User: A leucine on a loop of my target touches side chains from two helices of a 68-residue minibinder. The target is the IIA component of a PTS family glucose porter from Actinomycetota, possibly just one domain.

Target sequence: MSLTVRAPAAGRVVALDDVPDPVFSGRLIGPGLAIDPNRTGREGSDTAALAPITGTLSKIHPHAYVIVSPEGRAVLVHLGVDTVELDGRGFTVRVAAGDRIRAGDPVISWSPARIEAGGRSPFVPVIALDAKEEALTLPPAGTILAAGDAACTWA

Starting binder: SNMSKKEKKRDKELIASLNRIFDRGIDLDQATRDLYDLLQIYKKNGEELTPEVREVNRRFRNFWLEKI

Reply: That is the target's Leu28, which meets the binder's Thr32, Leu35, Tyr36 and Leu39 in helix 2 and Phe60 in helix 3. Every structure and binding outcome here is computed, not measured. Each trial is compared with the parent sequence, the best design so far.

User: The binder's Arg61, in helix 3, touches target Ile29 and Leu129 and forms a salt bridge with Asp130. Is the R61M variant a stronger binder?

Reply: No, it's predicted to bind about as well, so the parent sequence stays. Methionine touches all three residues, suggesting that nonpolar contact can stand in for the salt bridge.

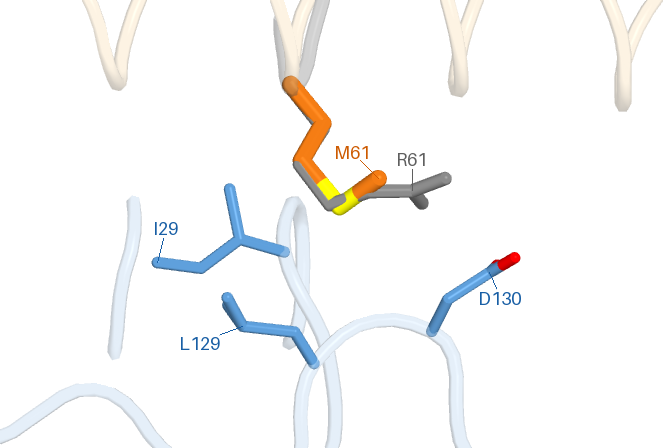
R61M, with the old side chain gray, the new one orange, and target Ile29, Leu129 and Asp130 blue. These views use one predicted model apiece and draw its polar contacts as dashes; some don't hold up in repeat predictions, and the text doesn't count them.

User: R61I replaces the same arginine. Is binding stronger or weaker?

Reply: Stronger, in the prediction, and R61I is carried forward. Isoleucine rests against target Ile29 and Asp130. Binder Arg58 takes over the salt bridge, and binder Asn57 hydrogen-bonds to the target's Leu28 backbone. The compact, branched side chain may seat the helix better, despite lost contacts with target Val23.

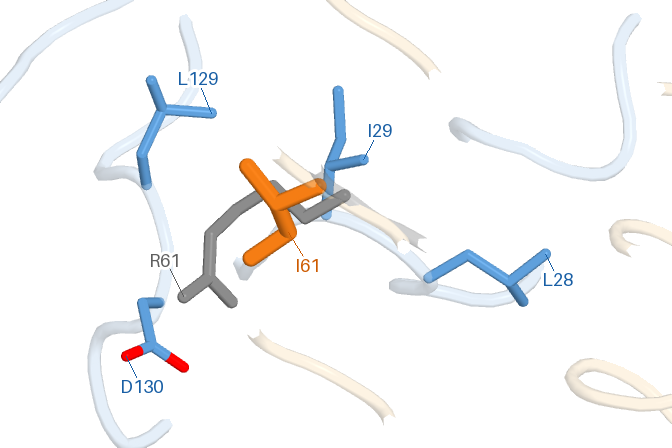
R61I beside target Leu28, Ile29, Leu129 and Asp130.

User: The binder's loop residue Glu48 lies near target Glu134, another negative charge. Is E48L harmful or helpful to the complex?

Reply: Harmful, with far weaker predicted binding. Leucine finds no lasting contact, and the binder shifts, pulling its Leu35 off target Leu28. Removing a repulsion would ordinarily help, and the contacts don't explain the shift.

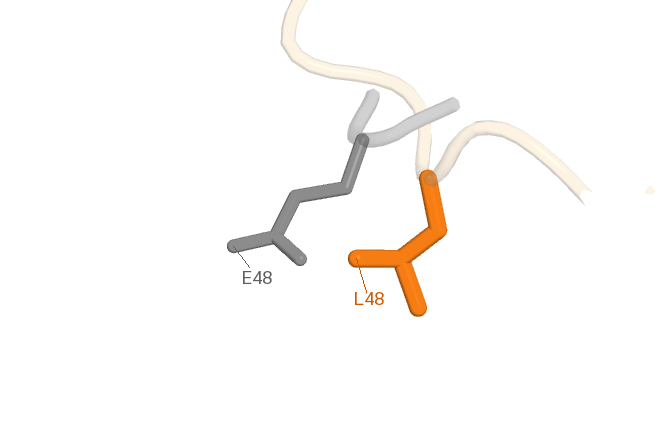
E48L, with no target residue near enough to draw.

User: Binder Leu35 leans on target Leu28. What's the verdict on L35I?

Reply: Unfavourable, with much weaker binding expected. Isoleucine loses that contact, as does binder Leu39, and the binder repositions. Branching next to the backbone probably makes Leu28 harder to reach.

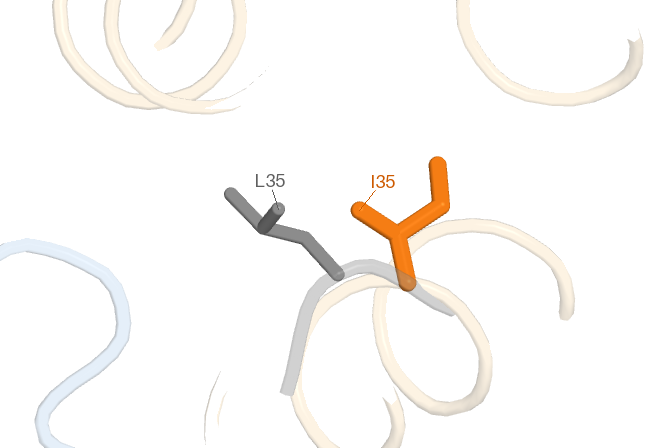
L35I, with no target residue within drawing range.

User: I61A shortens the binder side chain that touches target Ile29 and Asp130. Is this variant a stronger binder?

Reply: No, it's predicted to be far weaker. Alanine reaches only Ile29, and the binder's Asn57 hydrogen bond and Arg58 salt bridge disappear. A methyl group seems too small to support that arrangement.

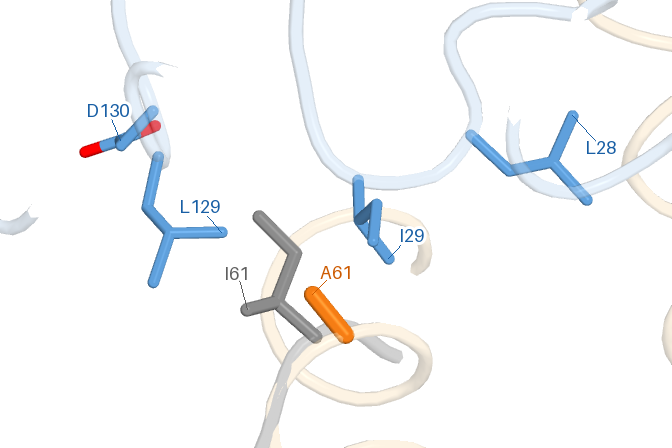
I61A beside target Leu28, Ile29, Leu129 and Asp130.

User: I61H puts a ring in that isoleucine's place. Pick the word: stronger or weaker?

Reply: Weaker, by a wide predicted margin. The binder has no reliable placement, so there are no contacts to interpret. A polar ring may sit poorly against target Ile29.

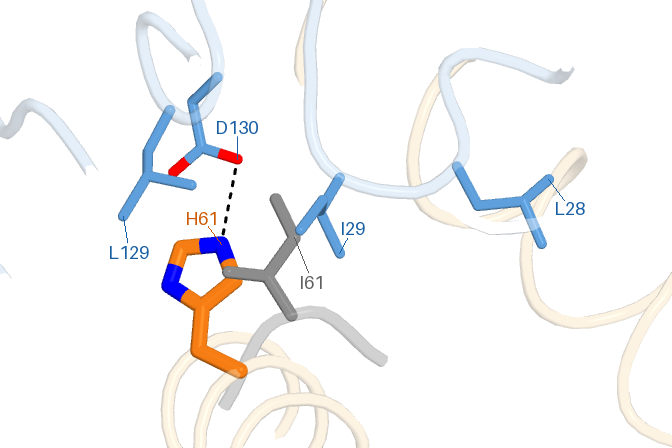
I61H with target Leu28, Ile29, Leu129 and Asp130.

User: Binder Tyr36 covers target Pro22, Gly26 and Leu28. Does Y36K harm or help the complex?

Reply: It harms the modelled complex badly. Lysine only grazes Gly26 and Leu28, and the binder moves, taking its Leu35 and Leu39 off Leu28. A charged tip likely suits this nonpolar patch poorly.

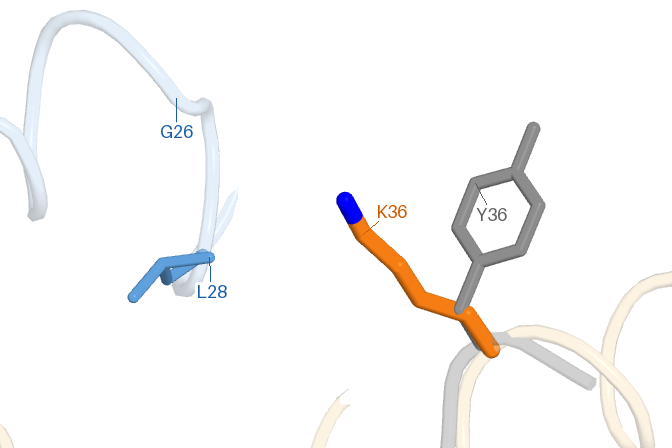
Y36K beside target Gly26 and Leu28.

User: The backbone of binder Leu65, in helix 3, hydrogen-bonds to target His61. What's the verdict on L65P?

Reply: Unfavourable: predicted binding falls sharply, and no dependable arrangement of the complex emerges. Proline lacks a backbone amide hydrogen and may distort the helix, though losing the leucine side chain could also matter.

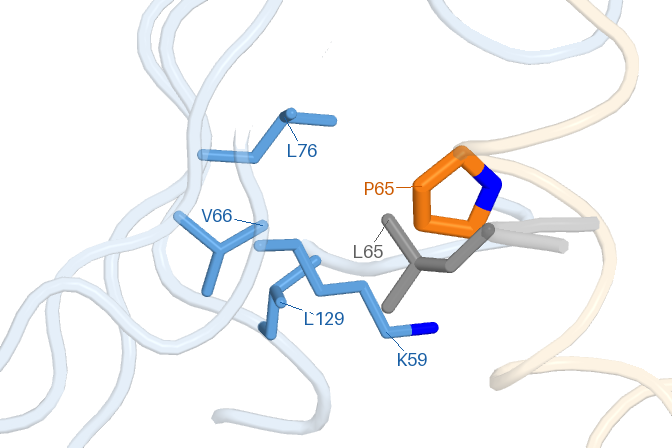
L65P with target Lys59, Val66, Leu76 and Leu129.

User: The binder's terminal Ile68 touches target His61 and hydrogen-bonds to it through the backbone. Does I68F make a stronger binder?

Reply: No, it's expected to bind about as well, so Ile68 stays. Phenylalanine keeps both interactions and adds target Lys59, Ala64, Val66 and Leu76. Binder Leu65 loses its hydrogen bond, which may offset the gain.

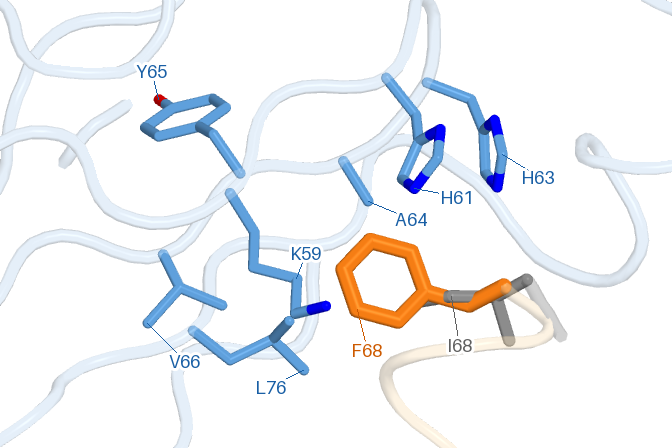
I68F among target residues including Lys59, His61, Ala64, Val66 and Leu76.

User: Y36M replaces the binder's ring over target Pro22, Gly26 and Leu28. Stronger or weaker?

Reply: Neither; predicted binding is about equal, and tyrosine stays. Methionine still meets Pro22 and Leu28, so uncharged bulk appears to matter more than aromaticity.

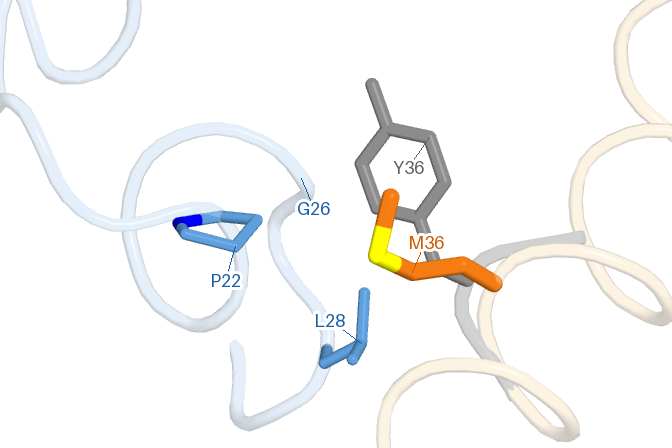
Y36M beside target Pro22, Gly26 and Leu28.

User: Is L65S harmful or helpful, given that binder leucine's backbone bond to target His61?

Reply: Very harmful, the prediction says. Serine keeps the bond and touches target Lys59, so the contacts offer little explanation. As with proline, the binder may miss leucine's nonpolar bulk or its preference for helices.

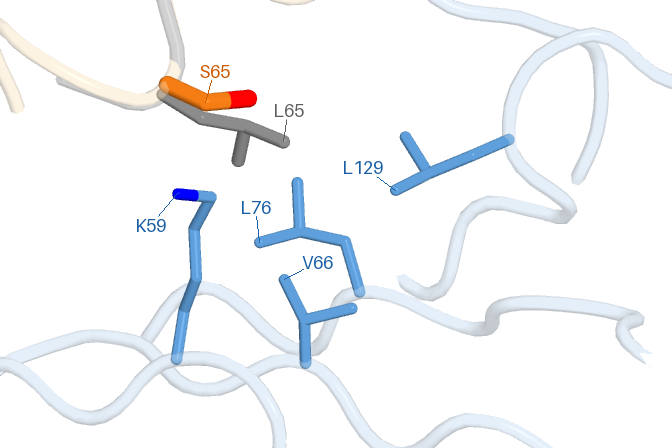
L65S with target Lys59, Val66, Leu76 and Leu129.

User: What's the verdict on Y36R, at the binder tyrosine covering target Pro22, Gly26 and Leu28?

Reply: Unfavourable, with far weaker computed binding. Arginine just brushes target Arg27 and Leu28, and the shifted binder again loses its Leu35 and Leu39 contacts. Together with lysine, this suggests positive charge is unwelcome here.

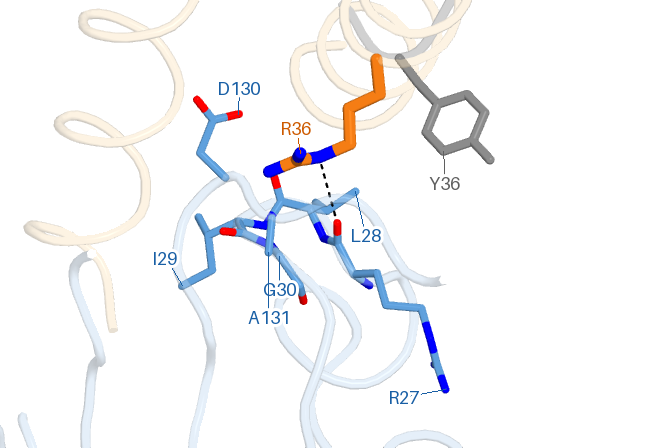
Y36R near target residues including Arg27, Leu28, Ile29 and Asp130.

User: Binder Thr32 sits against target Leu28. Is the T32I variant a stronger binder?

Reply: Yes, it's predicted to be stronger, and T32I joins R61I in the parent sequence. Isoleucine contacts target Val23 instead. Trading a hydroxyl for hydrocarbon plausibly suits that nonpolar neighbour.

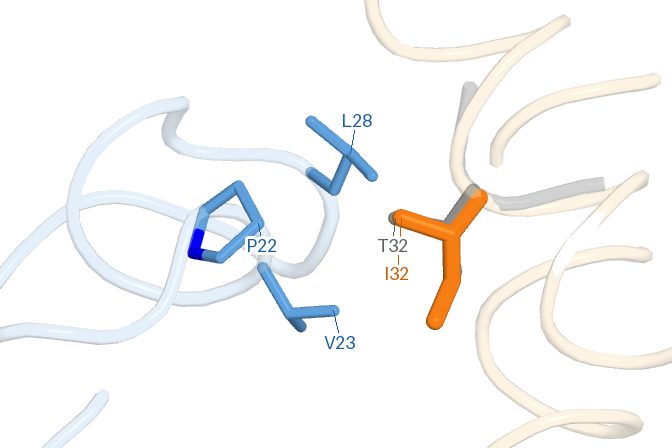
T32I beside target Pro22, Val23 and Leu28.

User: I61Y enlarges the binder residue facing target Ile29 and Asp130. Which word fits, stronger or weaker?

Reply: Weaker, and greatly so in the prediction. Tyrosine meets target Ile29 and Leu129 but leaves Asp130, and binder Leu65 loses its hydrogen bond. Despite new contacts elsewhere, the ring may be too bulky for helix 3 to sit well.

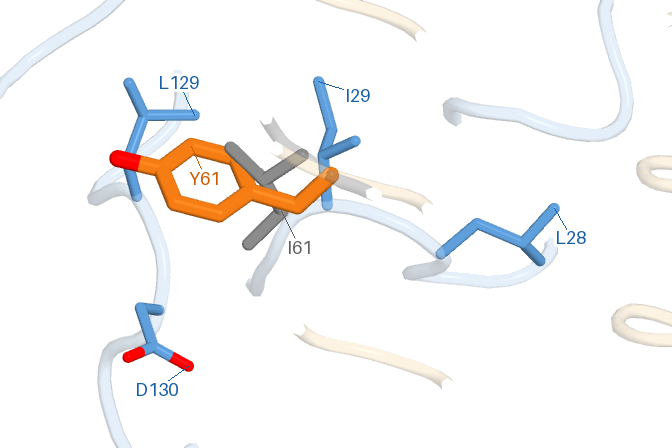
I61Y with target Leu28, Ile29, Leu129 and Asp130.

User: And is I61M, replacing that same isoleucine, harmful or helpful?

Reply: Harmful, with a large drop in predicted binding. Methionine touches target Ile29, Leu129 and Asp130, but binder Asn57 loses its hydrogen bond. Methionine only matches arginine in the earlier trial, so isoleucine's shape probably counts beyond its being nonpolar.

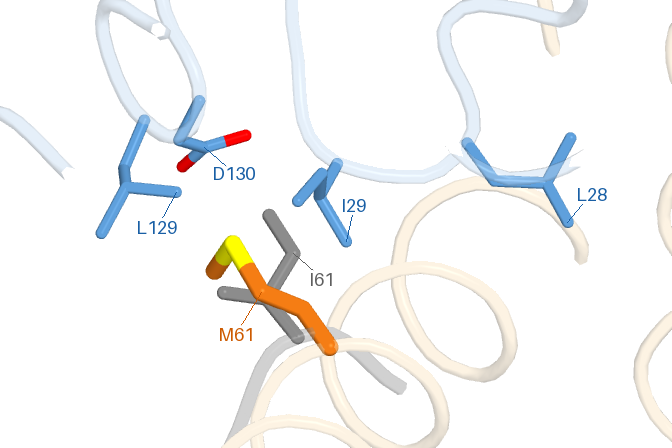
I61M beside target Leu28, Ile29, Leu129 and Asp130.

User: What's the verdict on L35M, at the binder leucine resting on target Leu28?

Reply: Favourable: predicted binding improves, and L35M enters the parent sequence. Methionine keeps the Leu28 contact, while binder Tyr36 loses target Pro22. The contacts don't explain the gain, but an unbranched chain may adapt to Leu28 better than leucine or isoleucine.

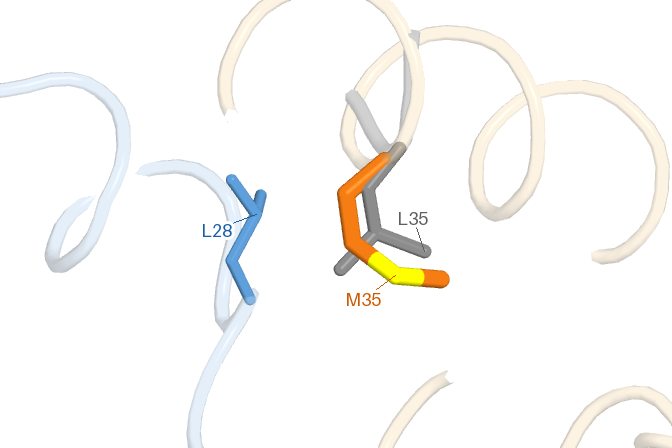
L35M beside target Leu28.

User: Binder Phe60 lies across target Leu28 and Ile29. Does the F60I variant bind more strongly?

Reply: No, it's modelled as far weaker, and its position on the target becomes uncertain. Isoleucine may lack the breadth to cover both residues.

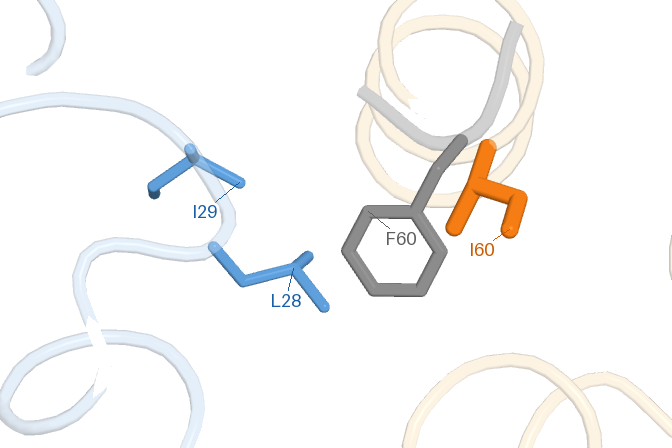
F60I with target Leu28 and Ile29.

User: Binder Trp64, in helix 3, touches target Val23, Phe24, Ile29 and Leu76. Is binding stronger or weaker with W64Y?

Reply: Neither; it's predicted to be about equal, so tryptophan stays. Tyrosine retains Val23 and Ile29, and binder Leu65 picks up target Leu76, perhaps compensating for the smaller ring.

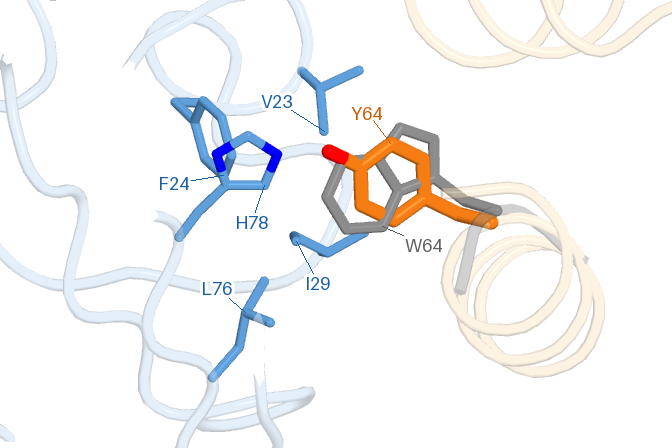
W64Y among target Val23, Phe24, Ile29, Leu76 and His78.

User: E48H replaces the binder glutamate near target Glu134. Harmful or helpful?

Reply: Harmful, with much weaker binding expected. Histidine has no stable target partner, and the binder shifts, losing contacts made by its Ile32, Met35 and Tyr36. Since leucine also moves the binder, glutamate may help set the loop's shape, though the contacts don't establish this.

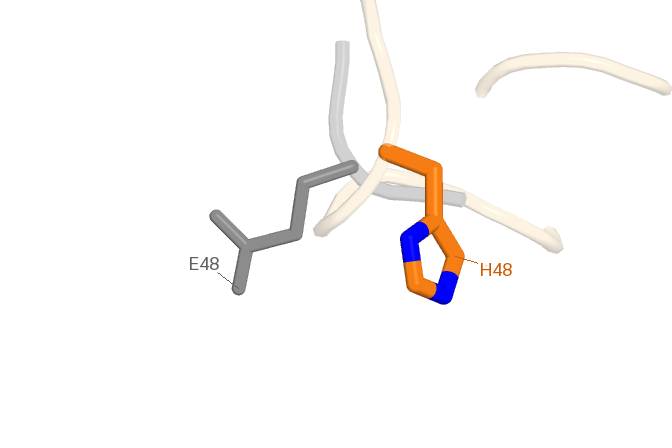
E48H, with no target residue close enough to show.

User: Which design is best overall?

Reply: The one carrying T32I, L35M and R61I, which is predicted to bind far better than the start, with a confidently modelled interface.

Its sequence: SNMSKKEKKRDKELIASLNRIFDRGIDLDQAIRDMYDLLQIYKKNGEELTPEVREVNRRFINFWLEKI

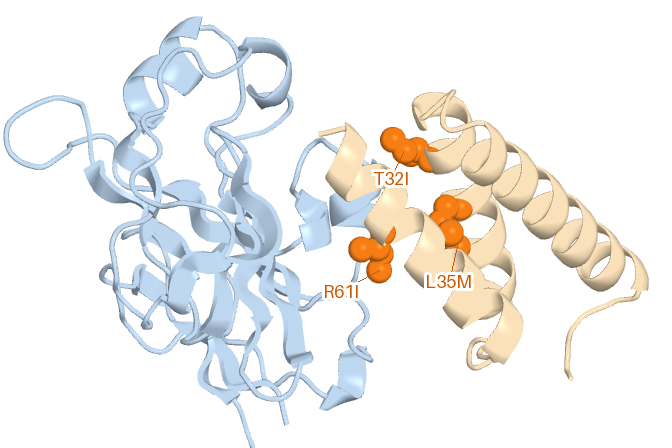
The whole final complex, with the target pale blue, the binder pale orange and the side chains changed by T32I, L35M and R61I as orange spheres.

User: What does this target want from a binder?

Reply: The predictions favour nonpolar cover over the target's Val23, Leu28 and Ile29. On binder helix 2, that means isoleucine at 32, methionine at 35 and a large uncharged residue such as tyrosine or methionine at 36, alongside Leu39. On helix 3, they favour phenylalanine at 60, isoleucine at 61, tryptophan or tyrosine at 64 and leucine at 65.

Polar links border that patch, though no trial isolates their worth. Binder Asn57 bonds to the target's Leu28 backbone, binder Arg58 and Glu66 pair with target Asp130 and Lys59 respectively, and the binder backbone at 65 and 68 bonds to target His61.

In the binder, the predictions argue against positive charge at 36, isoleucine at 35 or 60, proline or serine at 65, and tiny, long or ring-shaped side chains at 61. They also favour keeping Glu48, despite the like charge nearby. Extra contacts, as with phenylalanine at 68, need not improve predicted binding; the fit of each side chain seems to matter more.